# Reading a minibinder's interface with B- and T-lymphocyte attenuator

Let's begin with the surface our binder covers on human B- and T-lymphocyte attenuator: a patch of strands and adjoining loops, where aromatic and aliphatic side chains lie among charged ones. Everything we say about structure and binding comes from a model's predictions, with no laboratory measurement behind it.

Here is the target: KESCDVQLYIKRQSEHSILAGDPFELECPVKYCANRPHVTWCKLNGTTCVKLEDRQTSWKEEKNISFFILHFEPVLPNDNGSYRCSANFQSNLIESHSTTLYVTDVKSASERPSKDEMASEFHHHHHHHH

And here is our starting minibinder, 81 residues long: DLKKLFKKYKKRFEKYKGYSLEELKKQKEKFLDNFEKEFEKLLKKEPKSKRKKIKRKFILMAFELRDLFNNEISKAKKKAQ

In silico complex, binder last:
Amino acid sequence: KESCDVQLYIKRQSEHSILAGDPFELECPVKYCANRPHVTWCKLNGTTCVKLEDRQTSWKEEKNISFFILHFEPVLPNDNGSYRCSANFQSNLIESHSTTLYVTDVKSASERPSKDEMASEFHHHHHHHH
Amino acid sequence: DLKKLFKKYKKRFEKYKGYSLEELKKQKEKFLDNFEKEFEKLLKKEPKSKRKKIKRKFILMAFELRDLFNNEISKAKKKAQ
């Protein structure tokens, strides 16, 4: 009567704001039964989730939870978008909810003044009386 | 208070035992979404240093609640046959 199913957990509509150039990891928590399933990451392109076959992935084990990790070393502007993990179990496709990466260029994300204020004050000939 | 929240939802789950297949499928994702929404409120009150550990506990609890629903759905499928 009791059955064991593979489960993947990603919070519905979860988001990550990340600066281009920083390292980052997406975690896909996996519950599985006797054997660890084959899990893949994909990136949404319209209605299709395109498998990320050329990206670095790994497994991590933490206290009764296994995580399938997608590595970004580093995050690039083109990594912006939505991702999903999936697994096949007993001929069924199991898909997580998607999670979205918002990747920001350091220049556009800056809270500092948008000008070279330090440089302009020194280079625009703001002569003090010396 | 995560244990208290989980206990509350385990009690709420009891009322779905014996429900039809169609009603169980309809309620499963809403039930799990509500559990997650209340968890997020608790998480915001926690210091950043503790959030990872608390999220790990939540994930295990979410797996357990989904297992409970899936088991009831399986029972309801057998009755429908």
């Amino acid at each position: 009567k009791e059955s064991c199913d593979v489960q993947l957990y990603i919070k519905r509509q979860s988001e990550h704001s990340i600066l281009a150039g920083d390292p980052f990891e997406l975690e896909c928590p996996v519950k599985y039964c006797a054997n660890r399933p084959h899990v893949t990451w994909c990136k949404l392109n319209g209605t299709t989730c395109v498998k990320l076959e050329d990206r670095q992935t790994s497994w991590k084990e933490e206290k009764n939870i296994s995580f399938f990790i997608l590595h970004f070393e580093p995050v690039l502007p083109n990594d912006n978008g939505s991702y999903r993990c999936s697994a096949n179990f007993q001929s069924n496709l199991i898909e997580s909810h998607s999670t979205t990466l918002y990747v920001t260029d350091v220049k556009s994300a800056s809270e500092r003044p948008s000008k070279d204020e330090m440089a302009s004050e020194f280079h625009h000939h703001h002569h003090h009386h010396h | 208070d995560l244990k208290k929240l989980f206990k509350k939802y385990k009690k709420r789950f009891e009322k779905y035992k014996g429900y039809s297949l169609e009603e169980l499928k309809k309620q499963k994702e809403k039930f799990l979404d509500n559990f997650e929404k209340e968890f997020e409120k608790l998480l915001k009150k926690e210091p950043k240093s503790k959030r990872k550990k608390i999220k790990r506990k939540f994930i295990l609890m979410a797996f357990e609640l989904r297992d409970l629903f899936n088991n009831e759905i399986s029972k309801a499928k057998k009755k429908a046959q």

The binder's helix 2 faces target Y9, on a strand, and the basic loop residues K11 and R12. Helix 3 crosses the target's strands, from Q7 past P29 to I65 and F67. Each mutation is made in the best binder so far, which we call the template.

## 1. R66Q

We start on helix 3, where R66 rests against target Q7. With glutamine here, predicted affinity is higher, and this mutant becomes the template. Q66 hydrogen-bonds to target Q7 and the backbone of L8, so a shorter amide seems to suit this strand. Helix 2 also adjusts, with binder E29 gaining a hydrogen bond to target H97, and binder L32 and E36 making new contacts with target R12.

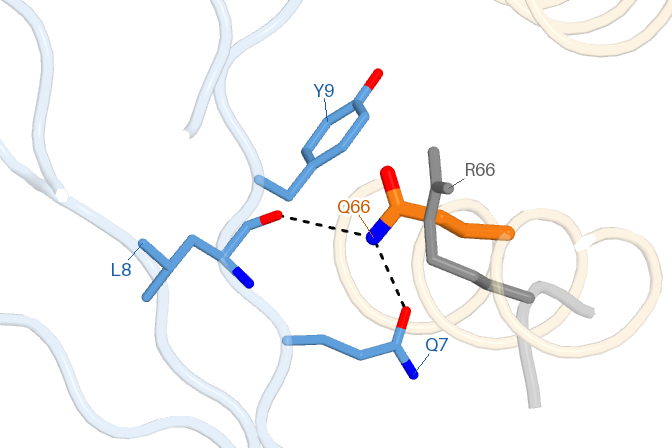
R66Q beside target Q7, L8 and Y9, with the old side chain in gray, the new one in orange and target residues in blue. Here and below, any dashes link polar atoms that lie close in one sampled model; the description keeps to bonds found in a majority of the models.

## 2. E40Q

On helix 2, E40 forms a salt bridge with target K11. The mutation is predicted to destabilize the complex greatly. Glutamine only grazes the lysine, although binder E36 picks up a bridge to it. Since size hardly changes, the missing charge is the likely cause.

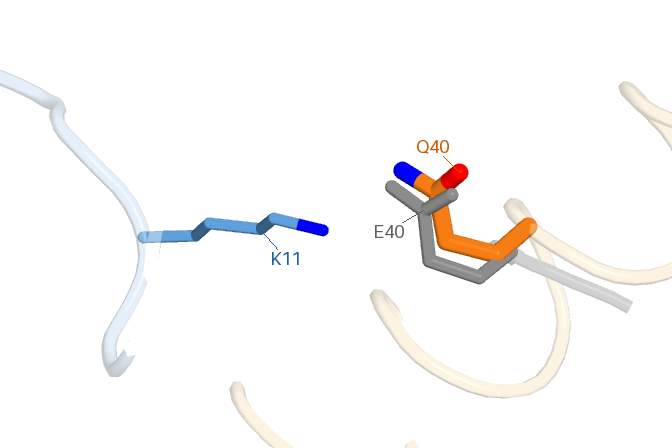
E40Q beside target K11.

## 3. K37Q

K37, also on helix 2, has no lasting contact with the target. Predicted affinity is essentially unchanged, so we keep the template. Glutamine finds no partner either, which probably explains the indifference.

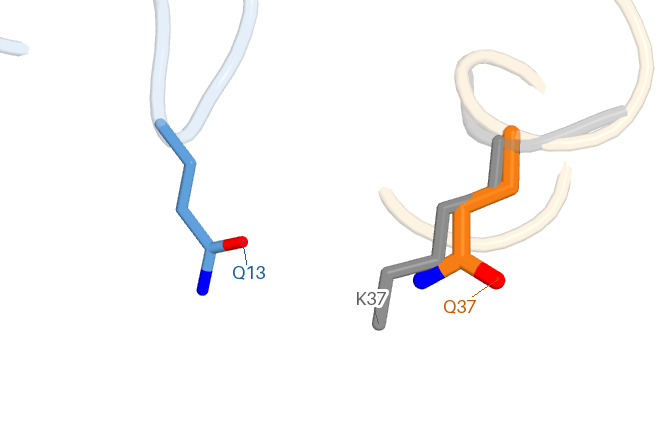
K37Q, shown with target Q13.

## 4. E29Y

E29 on helix 2 makes a salt bridge with target R12 and hydrogen-bonds to H97. Tyrosine is computed to be strongly unfavorable. Its ring leans on H97 but offers R12 no charge, and binder L32 and E36 lose contacts with that arginine too. The glutamate may hold R12 in place for its neighbors.

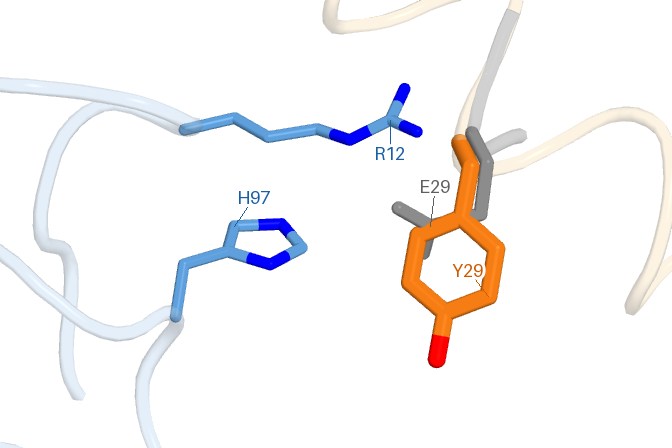
E29Y with target R12 and H97.

## 5. D33N

One turn along, D33 only brushes target R12 in the template. Asparagine is computed to be about neutral and is not kept. It brushes R12 just as lightly, so this charge appears dispensable. A backbone hydrogen bond between binder F63 and target Q7 disappears without evident cost.

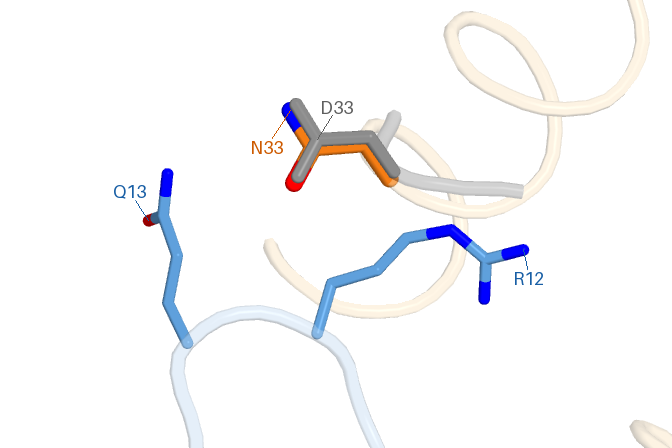
D33N with target R12 and Q13.

## 6. E29S

Now E29, the partner of target R12 and H97, becomes serine. Predicted affinity is much lower. Serine has no steady hold on the target, and binder E36 also loses its bridge to R12. A small, neutral side chain presumably cannot secure this loop, and new bonds from binder D67 to target Q7 and K31 do not compensate.

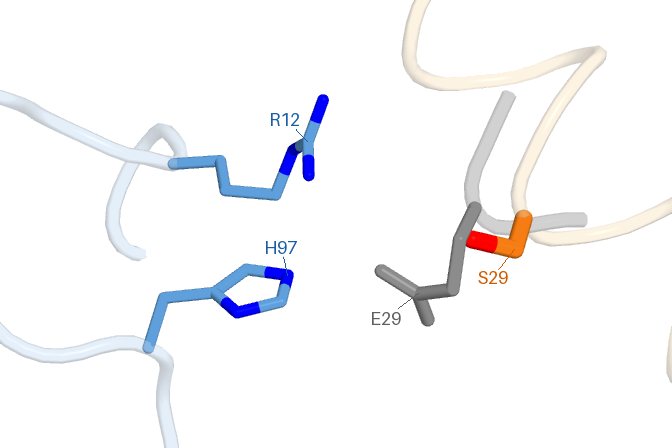
E29S with target R12 and H97.

## 7. E36W

E36 on helix 2 lies against target Y9, K11 and R12, hydrogen-bonding to Y9 and the R12 backbone and pairing with R12's charge. Tryptophan is predicted to destabilize the complex. It still touches Y9 and K11, but those polar bonds vanish, as do the salt bridges of binder E29 and E40. Bulk seems a poor substitute for that network.

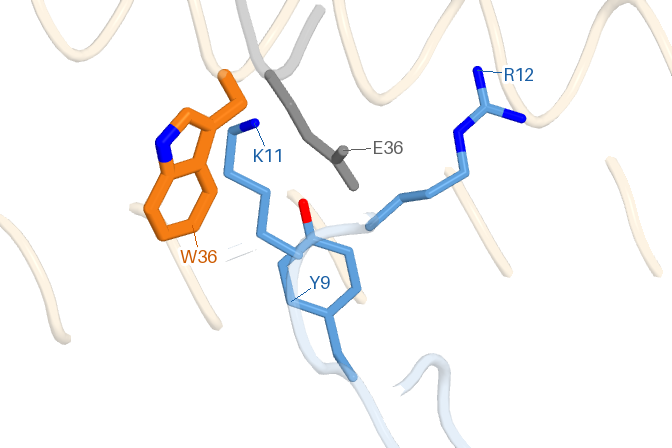
E36W among target Y9, K11 and R12.

## 8. F58Q

Over on helix 3, F58 sits against target Y9. With glutamine, predicted affinity stays about level, and the template stands. Q58 keeps the contact and adds a hydrogen bond, while binder I59 also meets Y9. These gains may offset the loss of the ring.

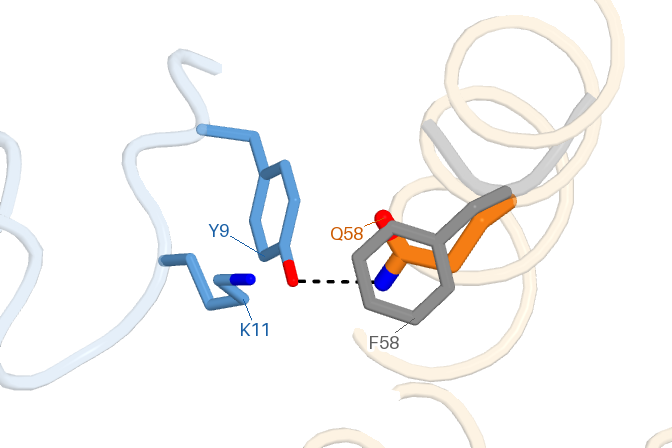
F58Q with target Y9 and K11.

## 9. E36L

What if leucine replaces E36, with its ties to target Y9, K11 and R12? The change is computed to be highly unfavorable. Leucine touches only K11, and binder Q66 loses its bond to the target L8 backbone. The likely trouble is that a hydrocarbon can neither accept hydrogen bonds nor balance the loop's charge.

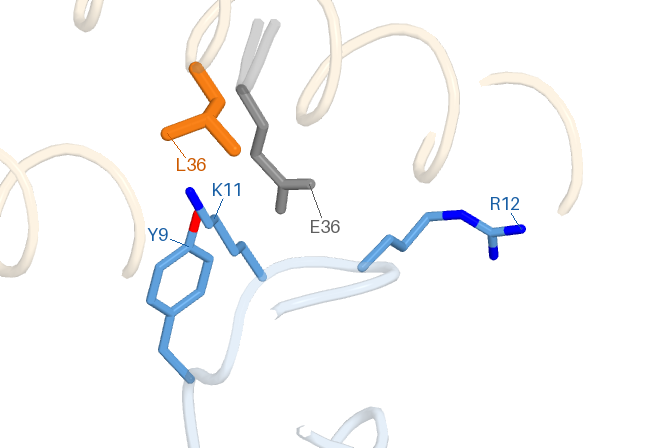
E36L among target Y9, K11 and R12.

## 10. E29D

Here we shorten E29, which reaches target R12 and H97, by one carbon. Predicted affinity is lower. Aspartate scarcely meets R12, and both the salt bridge and the hydrogen bond are gone. The penalty is milder than with tyrosine or serine, suggesting that charge helps but reach matters as well.

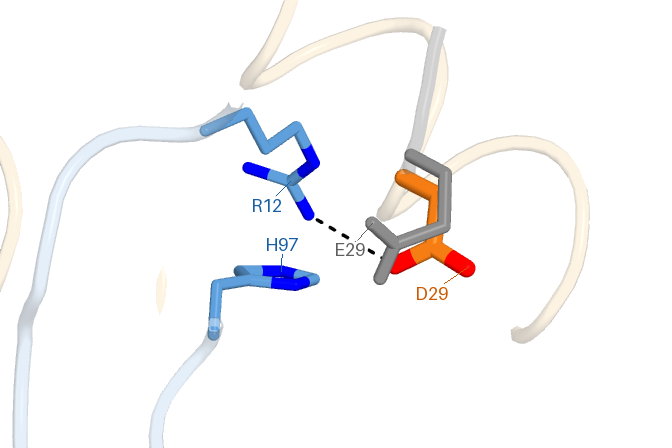
E29D with target R12 and H97.

## 11. F63N

F63 on helix 3 nestles among target Q7, L8, Y9, P29, V30 and K31, with a backbone hydrogen bond to Q7. Asparagine is predicted to destabilize the complex severely. The binder can no longer be placed reliably, so we cannot describe new contacts. Plausibly, a small amide cannot fill the space the ring occupies.

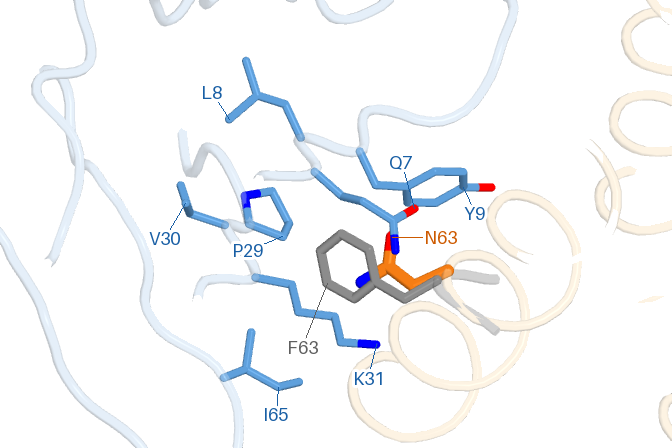
F63N laid onto the template's pose, among target Q7, Y9, P29, V30 and K31.

## 12. E36I

We return to E36, between target Y9 and the basic loop, and try isoleucine. Predicted affinity is far lower. The branched side chain touches target Y9 and K11 but lets go of R12, and binder Q66 loses its bond to target L8. Again, nonpolar contact apparently cannot replace the carboxylate's bonds.

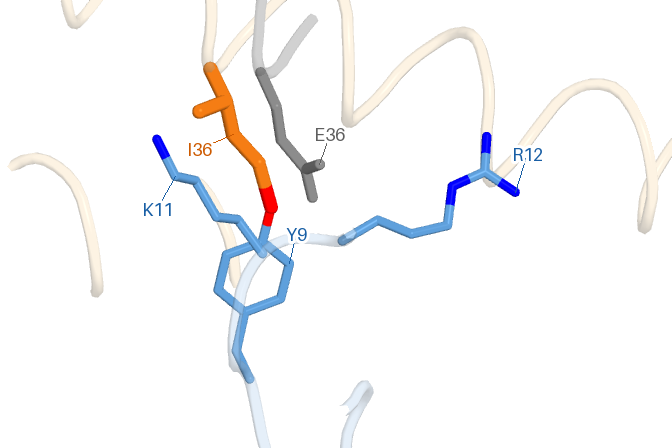
E36I among target Y9, K11 and R12.

## 13. F63K

Next, lysine replaces F63, whose ring spans the target strands carrying Y9 and P29. This is computed to be very unfavorable. No trustworthy binding arrangement emerges. Lysine has length, but a flexible, charged chain probably fits poorly where a flat, nonpolar ring lies.

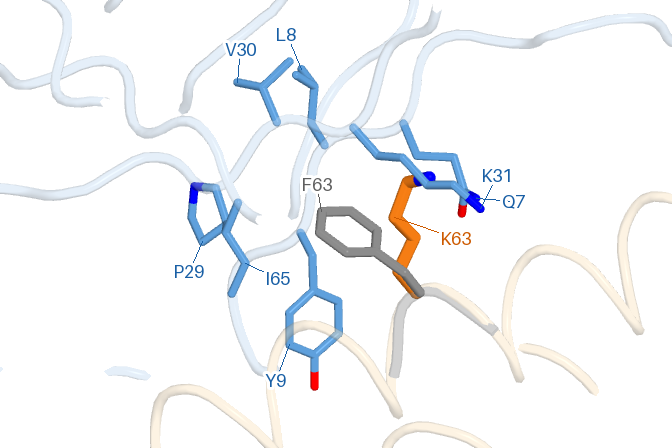
F63K laid onto the template's pose, among target Q7, Y9, P29, V30 and K31.

## 14. E36R

This mutation reverses the charge of E36, which bonds to target Y9 and R12. The complex is predicted to be greatly destabilized. Arginine contacts only target K11, putting like charges together, and binder E29 loses its bridge to R12. Repulsion may add to the cost of the missing bonds.

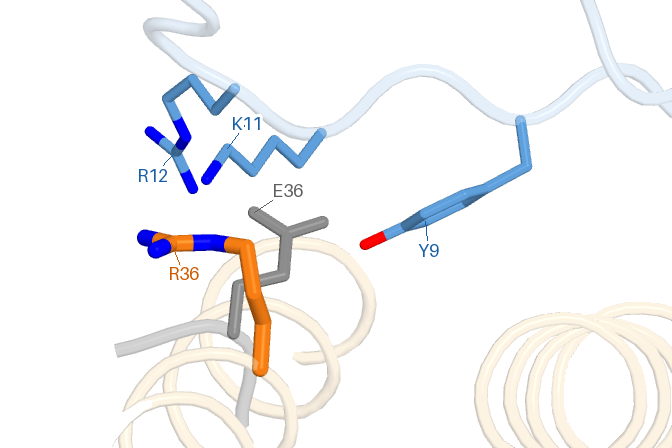
E36R among target Y9, K11 and R12.

## 15. R51Q

R51 on helix 3 makes no persistent contact with the target. Glutamine leaves predicted affinity about the same, and we do not carry it forward. It engages nothing either, so the position seems to lie outside the interface.

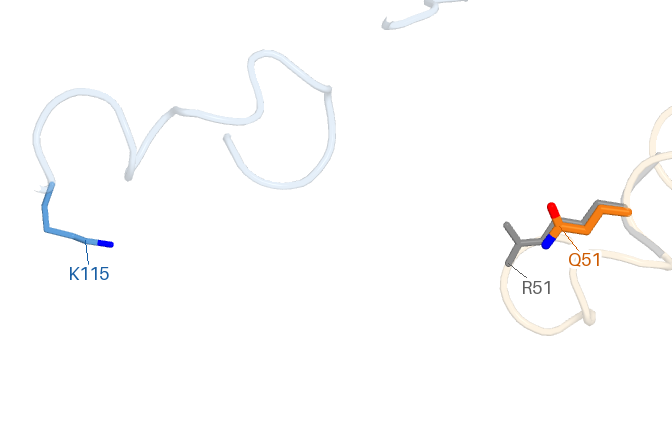
R51Q, shown with target K115.

## 16. E29N

Asparagine now takes the place of E29 opposite target R12 and H97. The mutant's predicted affinity is sharply lower. N29 holds neither partner, and binder E36 loses its bridge to R12, though binder D33 gains one. This fits a need for both charge and reach, since asparagine has neither.

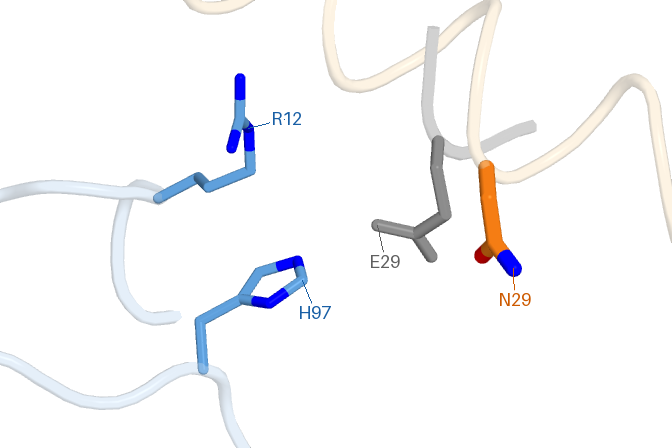
E29N with target R12 and H97.

## 17. R56M

R56 on helix 3 bridges to target E27 and E62, lies against I65 and F67, and sits near the target's positive K60. Methionine is computed to make little difference, so the template stays. It rests on target E62, I65 and F67, while binder K52 takes over a bridge to E62. Preserved packing and relief from repulsion may balance the lost bridges.

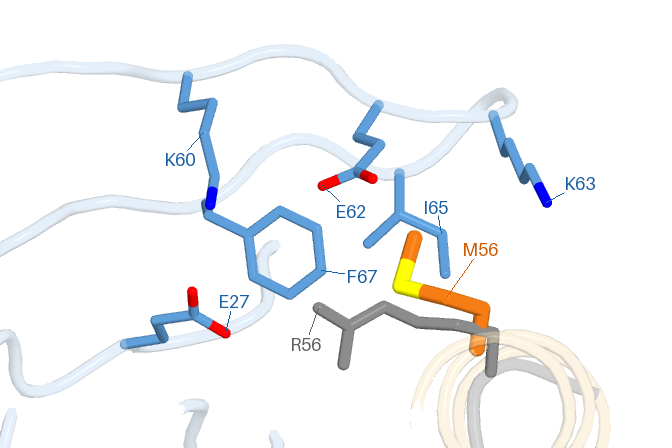
R56M with target E27, K60, E62, I65 and F67.

## 18. L32F

Back on helix 2, L32 touches target R12. Phenylalanine is predicted to stabilize the complex, and it joins R66Q in the template. The ring keeps R12 and also reaches target Y9. That broader packing likely outweighs the loss of binder E29's hydrogen bond to target H97.

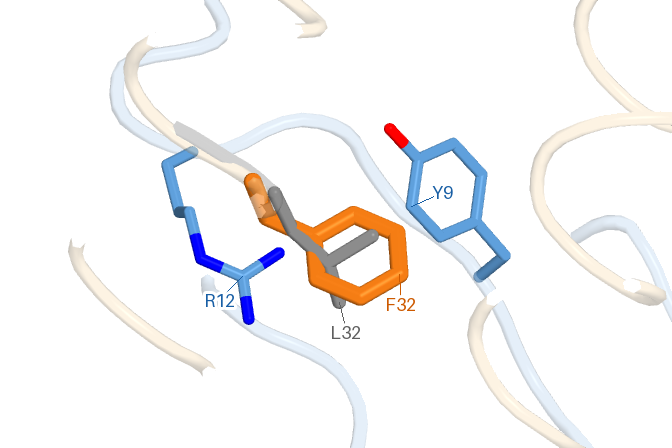
L32F with target Y9 and R12.

## 19. L60E

L60 on helix 3 lies against target N64 and I65. Predicted affinity hardly moves with glutamate, and we retain leucine. The new side chain touches the same residues, perhaps because this spot is exposed enough to accommodate a charge.

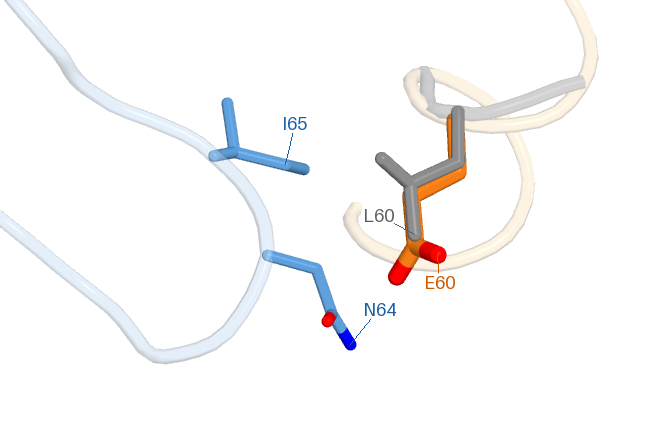
L60E with target N64 and I65.

## What this target wants

Our best design carries L32F/R66Q. Its predicted affinity is much higher than the starting binder's, and its interface is modelled with confidence.

Here is its sequence: DLKKLFKKYKKRFEKYKGYSLEELKKQKEKFFDNFEKEFEKLLKKEPKSKRKKIKRKFILMAFELQDLFNNEISKAKKKAQ

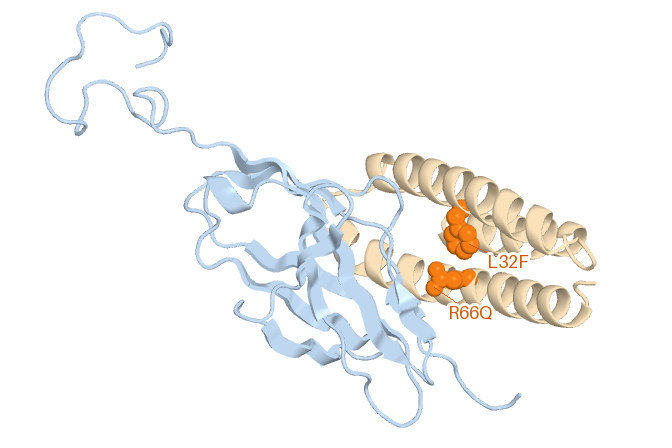
The whole final complex, with the target in pale blue, the binder in pale orange and the L32F/R66Q side chains as orange spheres.

On helix 2, the predictions favor glutamates at 29, 36 and 40, facing target K11 and R12, with E36 also bonding to target Y9. Beside them, they prefer phenylalanine to leucine at 32, where it spans Y9 and R12. On helix 3, they favor phenylalanine at 63 across the target's strands, and glutamine at 66 to bond with target Q7 and the L8 backbone.

Binder positions 33, 37, 51, 56, 58 and 60 each tolerate the one substitution tried. What the predictions tell us to avoid is neutralizing any of those glutamates, shortening the one at 29, putting a nonpolar or positive side chain at 36, or trading the ring at 63 for a polar or charged group.